The target was a MerR family transcriptional regulator from a Chloroflexota bacterium.

Target sequence: MPVEIKGTVYYKITESSQLSGVSKSTIHRWIREGIITGGKLRNRNGWRLFTEEDIAEIKAEAGIVWTESDSE

Starting antibody Fv, with heavy (HC) and light (LC) chains each numbered sequentially: VH: EVQLQQSGPELVKPGASVKVSCKASGYTFTDYDMYWVKQSHGKSLEWIGYIDPDDGDISYNQKFKGKATLTVDKSSSTAFMHLNSLTSEDSAVYYCARTSNGRGLRLDYWGQGTSVTVSS VL: DIVLTQSPASLAVSLGQRATISCKASQSLSKFGDNYLNWYQQKPGQPPKLLIYAASNRASAIPARFSGSGSGTDFTLNIHPVQEEDAATYYCQQMLYNPKTFGGGTKLEIK

Structure prediction before any mutation:
Amino acid sequence: MPVEIKGTVYYKITESSQLSGVSKSTIHRWIREGIITGGKLRNRNGWRLFTEEDIAEIKAEAGIVWTESDSE
Amino acid sequence: EVQLQQSGPELVKPGASVKVSCKASGYTFTDYDMYWVKQSHGKSLEWIGYIDPDDGDISYNQKFKGKATLTVDKSSSTAFMHLNSLTSEDSAVYYCARTSNGRGLRLDYWGQGTSVTVSS
Amino acid sequence: DIVLTQSPASLAVSLGQRATISCKASQSLSKFGDNYLNWYQQKPGQPPKLLIYAASNRASAIPARFSGSGSGTDFTLNIHPVQEEDAATYYCQQMLYNPKTFGGGTKLEIK
Repeated sequence: MPVEIKGTVYYKITESSQLSGVSKSTIHRWIREGIITGGKLRNRNGWRLFTEEDIAEIKAEAGIVWTESDSE
Repeated sequence: EVQLQQSGPELVKPGASVKVSCKASGYTFTDYDMYWVKQSHGKSLEWIGYIDPDDGDISYNQKFKGKATLTVDKSSSTAFMHLNSLTSEDSAVYYCARTSNGRGLRLDYWGQGTSVTVSS
Repeated sequence: DIVLTQSPASLAVSLGQRATISCKASQSLSKFGDNYLNWYQQKPGQPPKLLIYAASNRASAIPARFSGSGSGTDFTLNIHPVQEEDAATYYCQQMLYNPKTFGGGTKLEIK
């Protein structure tokens, strides 16, 4: 479930994965490899937090990756 | 041959608890989130929550917080929903359903449903 | 909570004709370049069956007579030509906002 902190809505990794259509493992790899810039914030429990802009970035990157894999 | 096989019907008294199981086969259990959905007779479908079997991340519909508890057993590829303190309002058919993986968030495979009847 | 209002609540359609079912959302379901609205078919005693996802994409093995359209708040399921096996209840569902919600259903009868 999205959370609001100081007026900004944040999404956890599961919601970000669902809305972008990119697996959690791929999102983690893209963060680790610097392919995406988002997902650096964490809450007290260590969960990564994503903004709407981060989800849009993930989804845009998936457009390139999705084209290469060609199918569902 | 993706299949979600749910446990059988439950007839219980008010105040009891039930645990519905949903055994997955034909795919890698930890790669897909598991949703639970309630359908009361003559009514539409209500989302209860989902659980990610890989890391245990859970989201509940606020309406079902405290009523439903979602768990998984990775070793048996089985998802569970525990319903407590049952009343007649909990009588329904309960479904497990798998999310898609990849583009387009949807519930692409459903269990056969588990009927829970709460009678006095 | 996002309310999905389906219309009509029921309809009867002659074999071979067009059935048109509307789903209107209380808020836009268009975000991140996508529409987070799905359609399901449910026959008595059976679980829902996915027909359409992301407003307009047919699920695997769904015949071409089923089509979805729309964006934002207004979505439509079309069945043409209607066949006897299409007698069922149809539900729209949004998956953009929590709680995920379903429409109230539209019952299709073949006359």

All structures and binding outcomes here were predicted from models of the complex, and none was measured.

Round 1 tested HC L105I, and predicted binding was essentially unchanged. This CDR-H3 leucine rested against target Q18, and isoleucine did the same. The two side chains are equally large and differ in where they branch, so the position seemed to tolerate a small change in hydrophobic shape. The starting design remained the baseline.

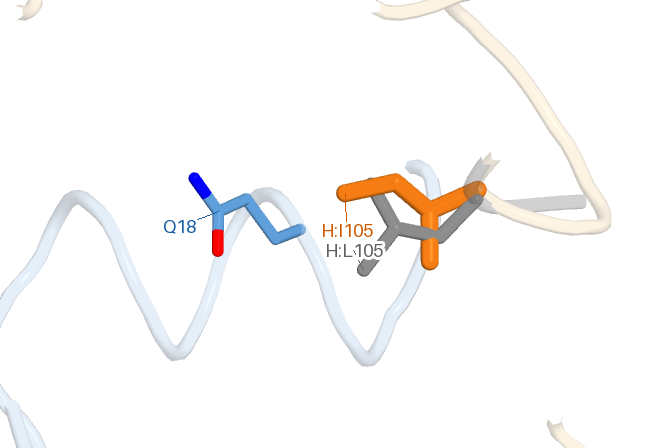
HC L105I is shown beside target Q18, with the old side chain gray, the new one orange and the target blue. In every panel, a dashed line is a polar contact in that particular model; the text counts only contacts that most of the models share.

Round 2 combined HC I58S + HC R103K + LC F32E, and predicted affinity was lower. HC I58 and R103 had only grazed target K12 and G21, respectively. LC F32, in CDR-L1, had lain against target L19, E52, I55 and A56. The variant could not be placed reliably, but putting a carboxylate on that largely hydrophobic patch, next to another glutamate, was a plausible cause. None of the changes was kept.

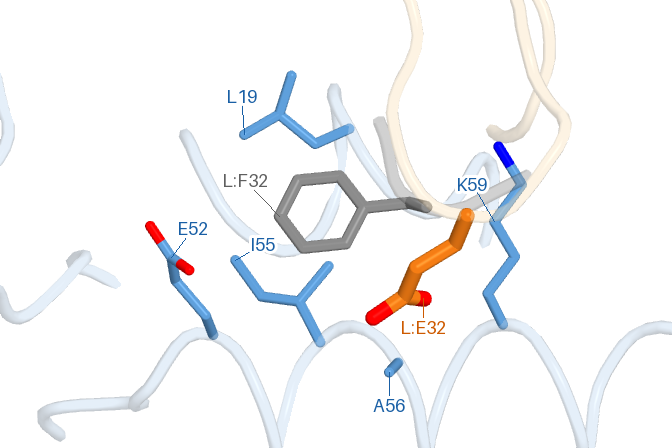
LC F32E is overlaid on the earlier pose, among target L19, E52, I55, A56 and K59.

In round 3, LC L96Q underperformed in silico and was dropped. The CDR-L3 leucine had made only slight contact with target L19, and the model gave no dependable pose for the glutamine variant. So small a contact hardly explained the loss, although leucine may have helped support the neighboring loops.

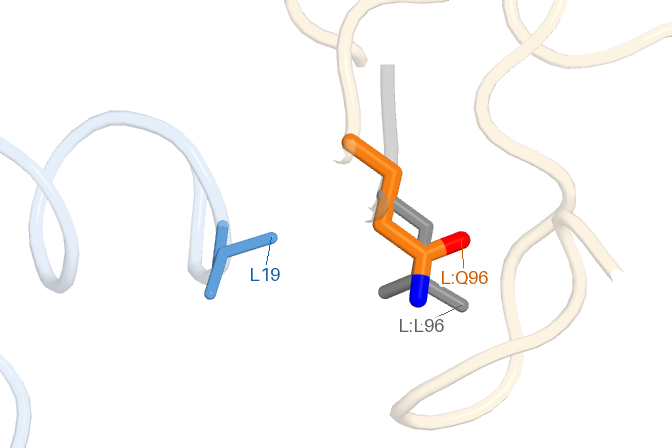
LC L96Q is shown with target L19.

Round 4 introduced HC S59I + LC Y36Q + LC Y53K, which were predicted to diminish binding. LC Y36 had leaned on target L19 and hydrogen-bonded to both the L19 backbone and target K59. Glutamine can form hydrogen bonds but lacks the ring and reach of tyrosine. HC S59 had merely brushed target M1, and LC Y53, in the framework, had no persistent partner. Losing Y36 was therefore the likeliest problem, though the new pose was uncertain. The baseline stood.

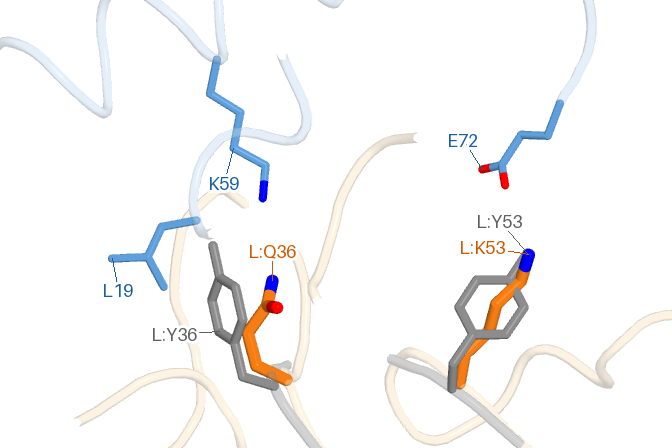
LC Y36Q + LC Y53K are overlaid on the earlier pose, with target L19, K59 and E72.

With HC R106Y + LC F32M + LC L96T in round 5, predicted affinity decreased, and the set was discarded. HC R106 had no lasting contact with the target. Methionine kept LC position 32 hydrophobic but replaced a flat, rigid ring with a flexible chain, while threonine put a polar group at LC position 96, as round 3 had. Either could have been costly, and no reliable pose emerged to separate them.

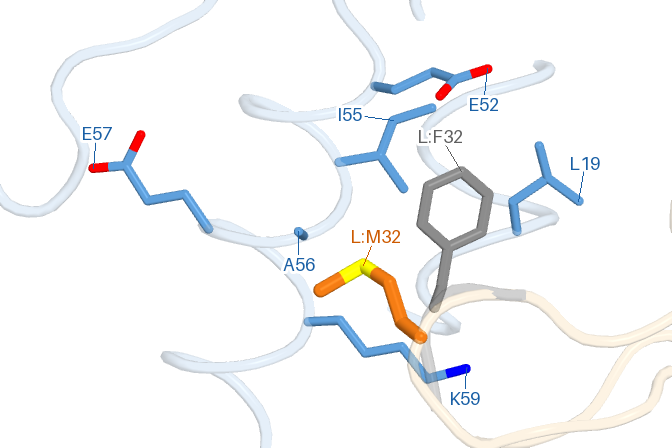
LC F32M is overlaid on the earlier pose, near target L19, E52, I55, A56, E57 and K59.

Round 6 tried LC Y53R, with no appreciable change in predicted affinity. Unlike the tyrosine, arginine reached target E68 and S71, but only glancingly, and the hydrogen bond from HC Y35 to target Q18 disappeared. A positive charge near the target's acidic tail was chemically reasonable, yet it formed no steady salt bridge. The baseline kept its tyrosine.

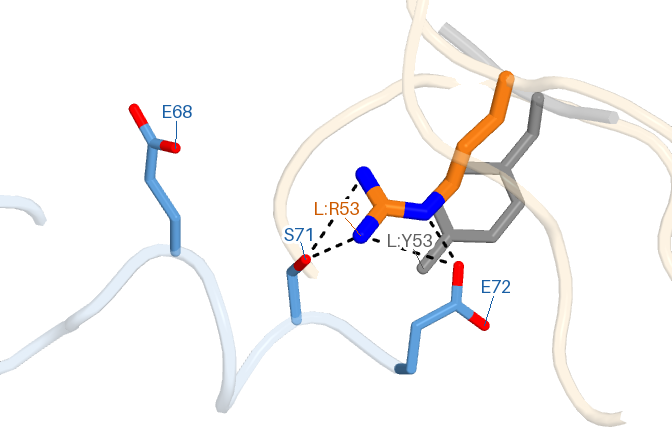
LC Y53R is shown with target E68, S71 and E72.

In round 7, LC F32W was predicted to boost binding. Tryptophan retained the contacts with target L19, E52, I55 and A56 and the backbone hydrogen bond with target K59. It also pressed against target Y11 and K59 and hydrogen-bonded to the E52 backbone. Elsewhere, HC D52 settled against target T14, and HC S59 against target M1. The larger indole probably covered the patch more fully while supplying an NH donor that phenylalanine lacks. This design became the baseline.

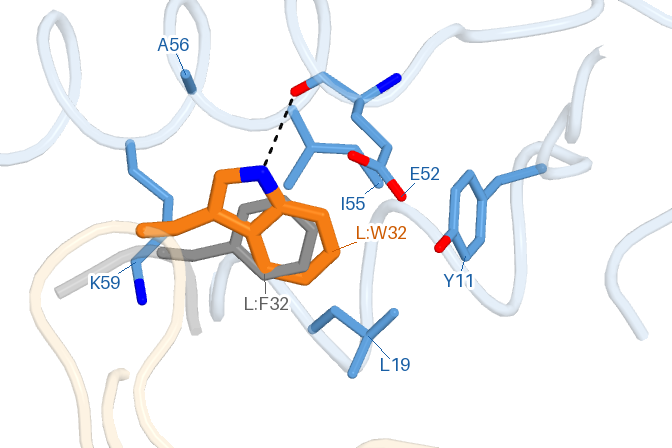
LC F32W is shown among target Y11, L19, E52, I55, A56 and K59.

Round 8 made HC G102T + LC K31H + LC N57Q, and predicted binding was greatly reduced. LC K31 had lain along target E52 and formed a salt bridge with it, which a shorter, mostly neutral histidine would struggle to maintain. HC G102 had skimmed target G21, where a branched side chain might crowd the surface or strain CDR-H3. LC N57 had no regular contact. The pose was unresolved, leaving both explanations open, and the changes were dropped.

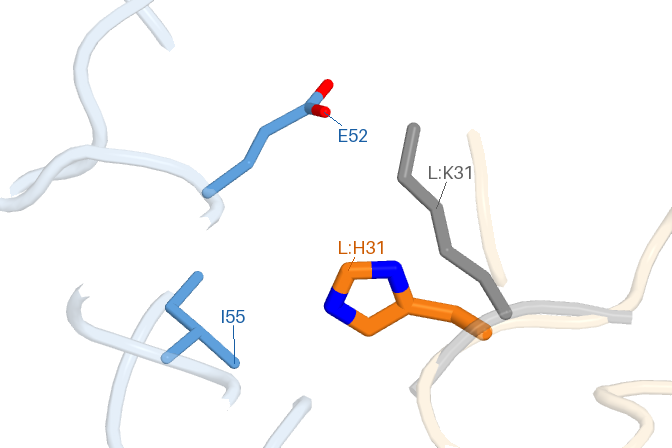
LC K31H is overlaid on the earlier pose, beside target E52 and I55.

Round 9, HC D33F + HC D57N + HC S59R, gave much lower predicted affinity and was not retained. Phenylalanine could not reproduce the hydrogen bond from HC D33, in CDR-H1, to target Q18. In CDR-H2, asparagine removed the charge that paired D57 with target K12, and arginine brought bulk and positive charge where S59 had met target M1. With no trustworthy pose, the loss could not be assigned to any one change.

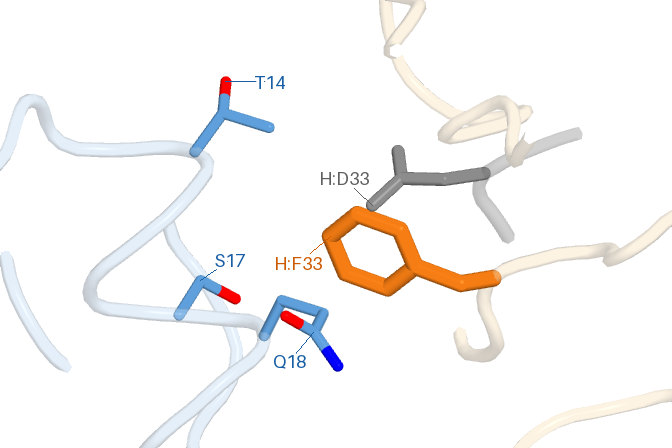
HC D33F is shown with target T14, S17 and Q18.

In round 10, LC Y53T lowered predicted affinity, so the baseline stayed. Neither residue held a steady contact with the target. At a distance, HC D33 gained a salt bridge to target K24, while HC Y35 lost its hydrogen bond to target Q18 and HC D52 lost its close fit against target T14. The Y35 bond had also vanished in round 6 without a net penalty, so it was an incomplete explanation. A large side chain at LC position 53 may have helped indirectly by bracing nearby loops.

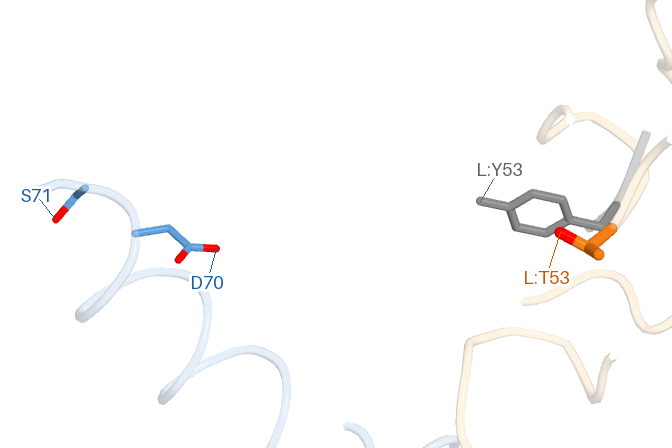
LC Y53T is shown with target D70 and S71.

Round 11 brought HC Y50G + HC D52E + LC L96I, which underperformed badly in silico. Glycine removed the HC Y50 ring that had covered target T14 and Q18. HC D52 had nestled against T14, hydrogen-bonded to it and formed a salt bridge with target K24. Glutamate preserved the charge, but its extra length may have spoiled that geometry. LC L96I also reshaped a residue near target L19. The model found no convincing pose, and all three were discarded.

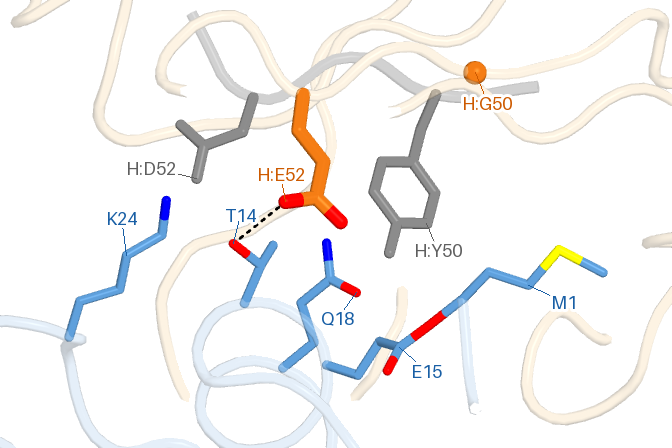
HC Y50G + HC D52E are shown with target M1, T14, E15, Q18 and K24.

For HC D55N + HC T99N + LC N98S in round 12, predicted binding was improved. HC D55 had begun with a salt bridge to target K24, but in the current baseline it only brushed K24 and T14. Asparagine hydrogen-bonded to target T14 and lay against target W47, while neighboring HC D54 gained contact with K24. HC N99 lightly met target Q18, which threonine had not. LC S98 gave up the asparagine's hydrogen bond to target E15 and rested against target M1. A neutral amide plausibly suited the T14 and W47 surface better than an underused charge, although no change was tested alone. All three entered the baseline.

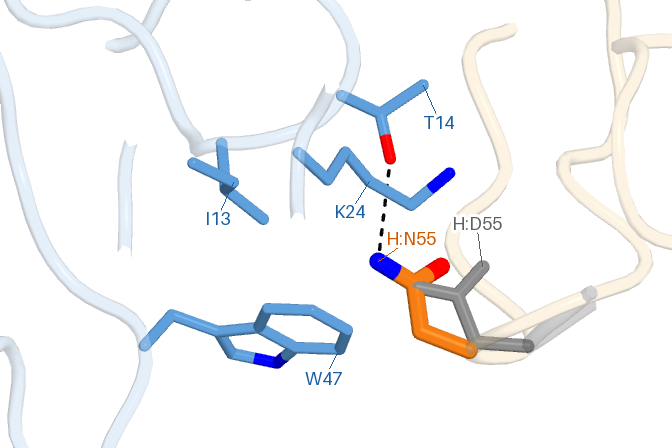
HC D55N is shown with target I13, T14, K24 and W47.

Round 13 tested HC D57H, and predicted affinity fell sharply. The aspartate had formed a salt bridge with target K12 and sat against target W47, whereas the histidine variant had no reliable pose. As an isolated change, this was good evidence for a small, acidic residue here, though lost charge and added bulk could not be distinguished. Aspartate was retained.

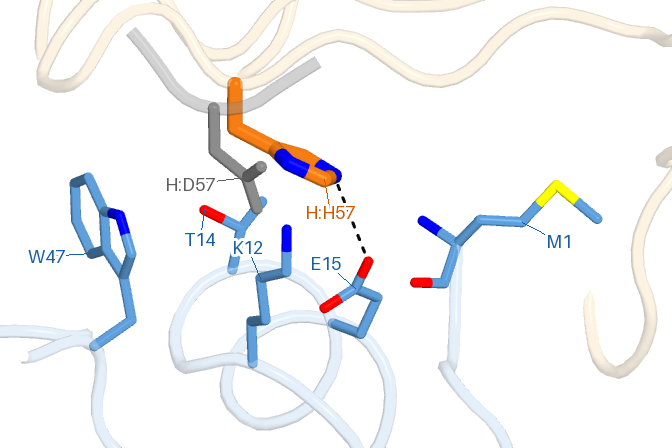
HC D57H is shown with target M1, K12, T14, E15 and W47.

In round 14, HC D33K + HC D52Y + LC S98V were predicted to diminish binding severely. Lysine reversed the charge of the HC residue that had bonded to target Q18, and tyrosine replaced the compact carboxylate that had engaged target T14 and K24. Together they made this part of the binder less complementary to K24, at least in charge. Valine also altered the LC residue touching target M1. The pose was too uncertain to apportion the effects, and the baseline was unchanged.

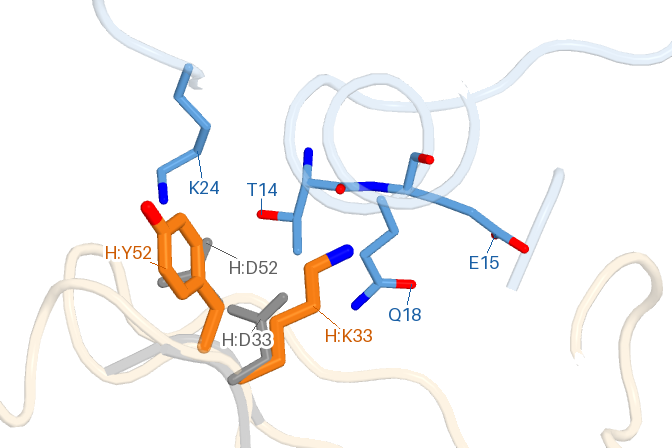
HC D33K + HC D52Y are overlaid on the earlier pose, with target T14, E15, Q18 and K24.

Predicted binding for round 15, HC L105N + LC D34V + LC L96I, was strongly reduced. Asparagine made the hydrophobic HC contact with target Q18 smaller and polar, and valine removed the charge behind the salt bridge from LC D34 to target K59. LC L96I appeared again, still without a test of its own. No dependable complex was obtained, so these explanations remained inferences, and the set was dropped.

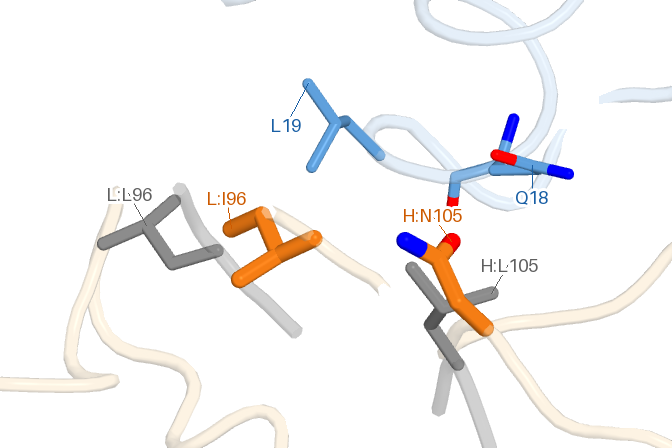
HC L105N + LC L96I are shown with target Q18 and L19.

Round 16 applied HC D57S + HC N101F + HC R103S, and predicted affinity was far lower. Serine 57 only grazed target T14, giving up the K12 salt bridge and W47 contact, and serine 103 lost the arginine's contact with target W66. Nearby, HC D54 lost its salt bridge to target K24, HC N55 left W47, and HC S59 lost a hydrogen bond to the target M1 backbone. There were gains too: HC F101 met target S23, HC G102 formed a backbone hydrogen bond with target G21, and LC W32 touched target Y11. These apparently could not offset the loosening of CDR-H2, consistent with round 13. The baseline was kept.

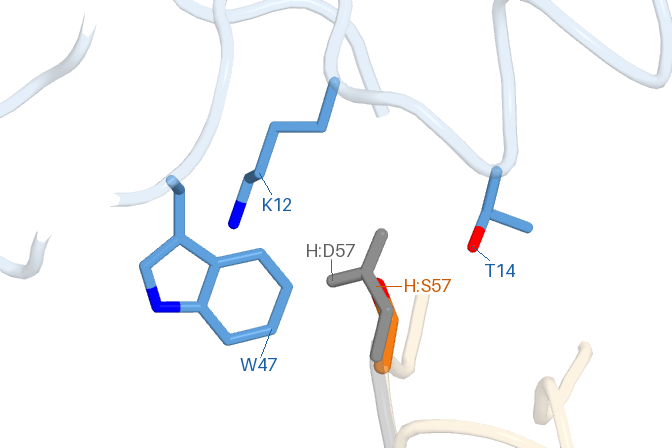
HC D57S is shown with target K12, T14 and W47.

In round 17, HC R103Y + HC L105I + LC L29V outperformed the baseline in silico. Tyrosine 103 traded the arginine's contact with target W66 for a faint one with target G21. Isoleucine 105 stayed against target Q18, as in round 1, where it had made no clear difference. LC position 29 had no steady target contact before or after. The contacts did not explain the gain, which may have come from loop shape. All three changes were kept.

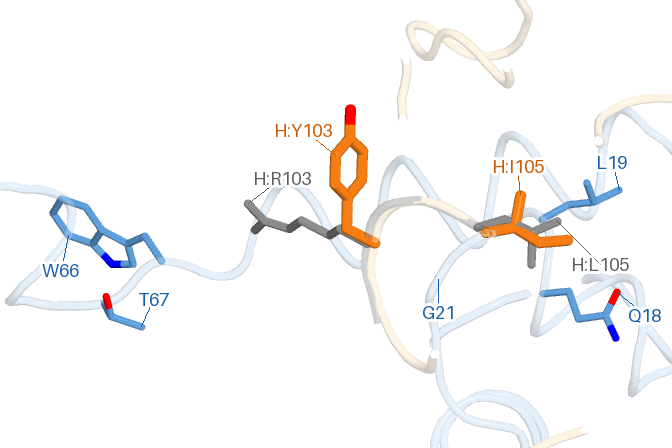
HC R103Y + HC L105I are shown with target Q18, L19, G21, W66 and T67.

That design was the best overall, with a confidently modeled interface and much higher predicted affinity than the start. It carried HC D55N + T99N + R103Y + L105I and LC L29V + F32W + N98S.

Final sequence: VH: EVQLQQSGPELVKPGASVKVSCKASGYTFTDYDMYWVKQSHGKSLEWIGYIDPDNGDISYNQKFKGKATLTVDKSSSTAFMHLNSLTSEDSAVYYCARNSNGYGIRLDYWGQGTSVTVSS VL: DIVLTQSPASLAVSLGQRATISCKASQSVSKWGDNYLNWYQQKPGQPPKLLIYAASNRASAIPARFSGSGSGTDFTLNIHPVQEEDAATYYCQQMLYSPKTFGGGTKLEIK

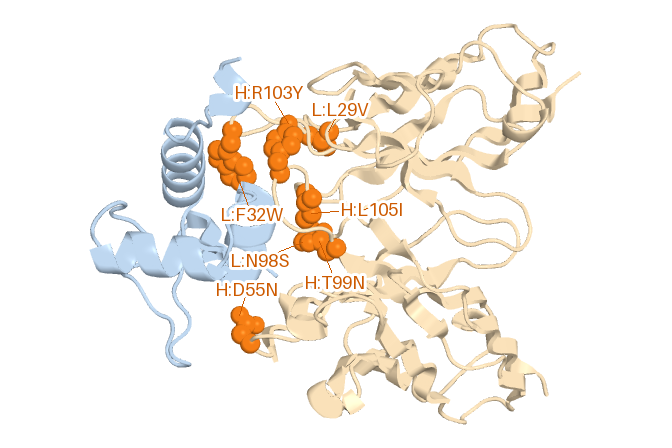
The whole final complex is shown with the target pale blue, the binder pale orange and side chains that differ from the start as orange spheres.

The predictions favored a large aromatic residue at LC position 32, ideally tryptophan, covering target L19, I55 and A56 and bonding to the E52 backbone. Around it, they favored keeping LC K31 opposite target E52, LC D34 opposite target K59 and LC Y36 against target L19, although those three were only changed in combinations.

On the heavy chain, the preferred designs offered short acidic side chains to the target's lysines: D57 to K12, which had the clearest support, and D52 and D54 to K24. Neutral N55 fitted beside target T14 and W47. Target Q18 was held by hydrogen bonds from HC D33 and Y35, the ring of HC Y50, and leucine or isoleucine at HC position 105. Small serines at HC 59 and LC 98 accommodated target M1.

The predictions argued against removing those paired charges, stripping away the aromatic rings or forcing bulk into the compact acidic positions. They also disfavored glutamine at LC 96 and threonine at LC 53, showing that residues with little direct contact with the target could still matter.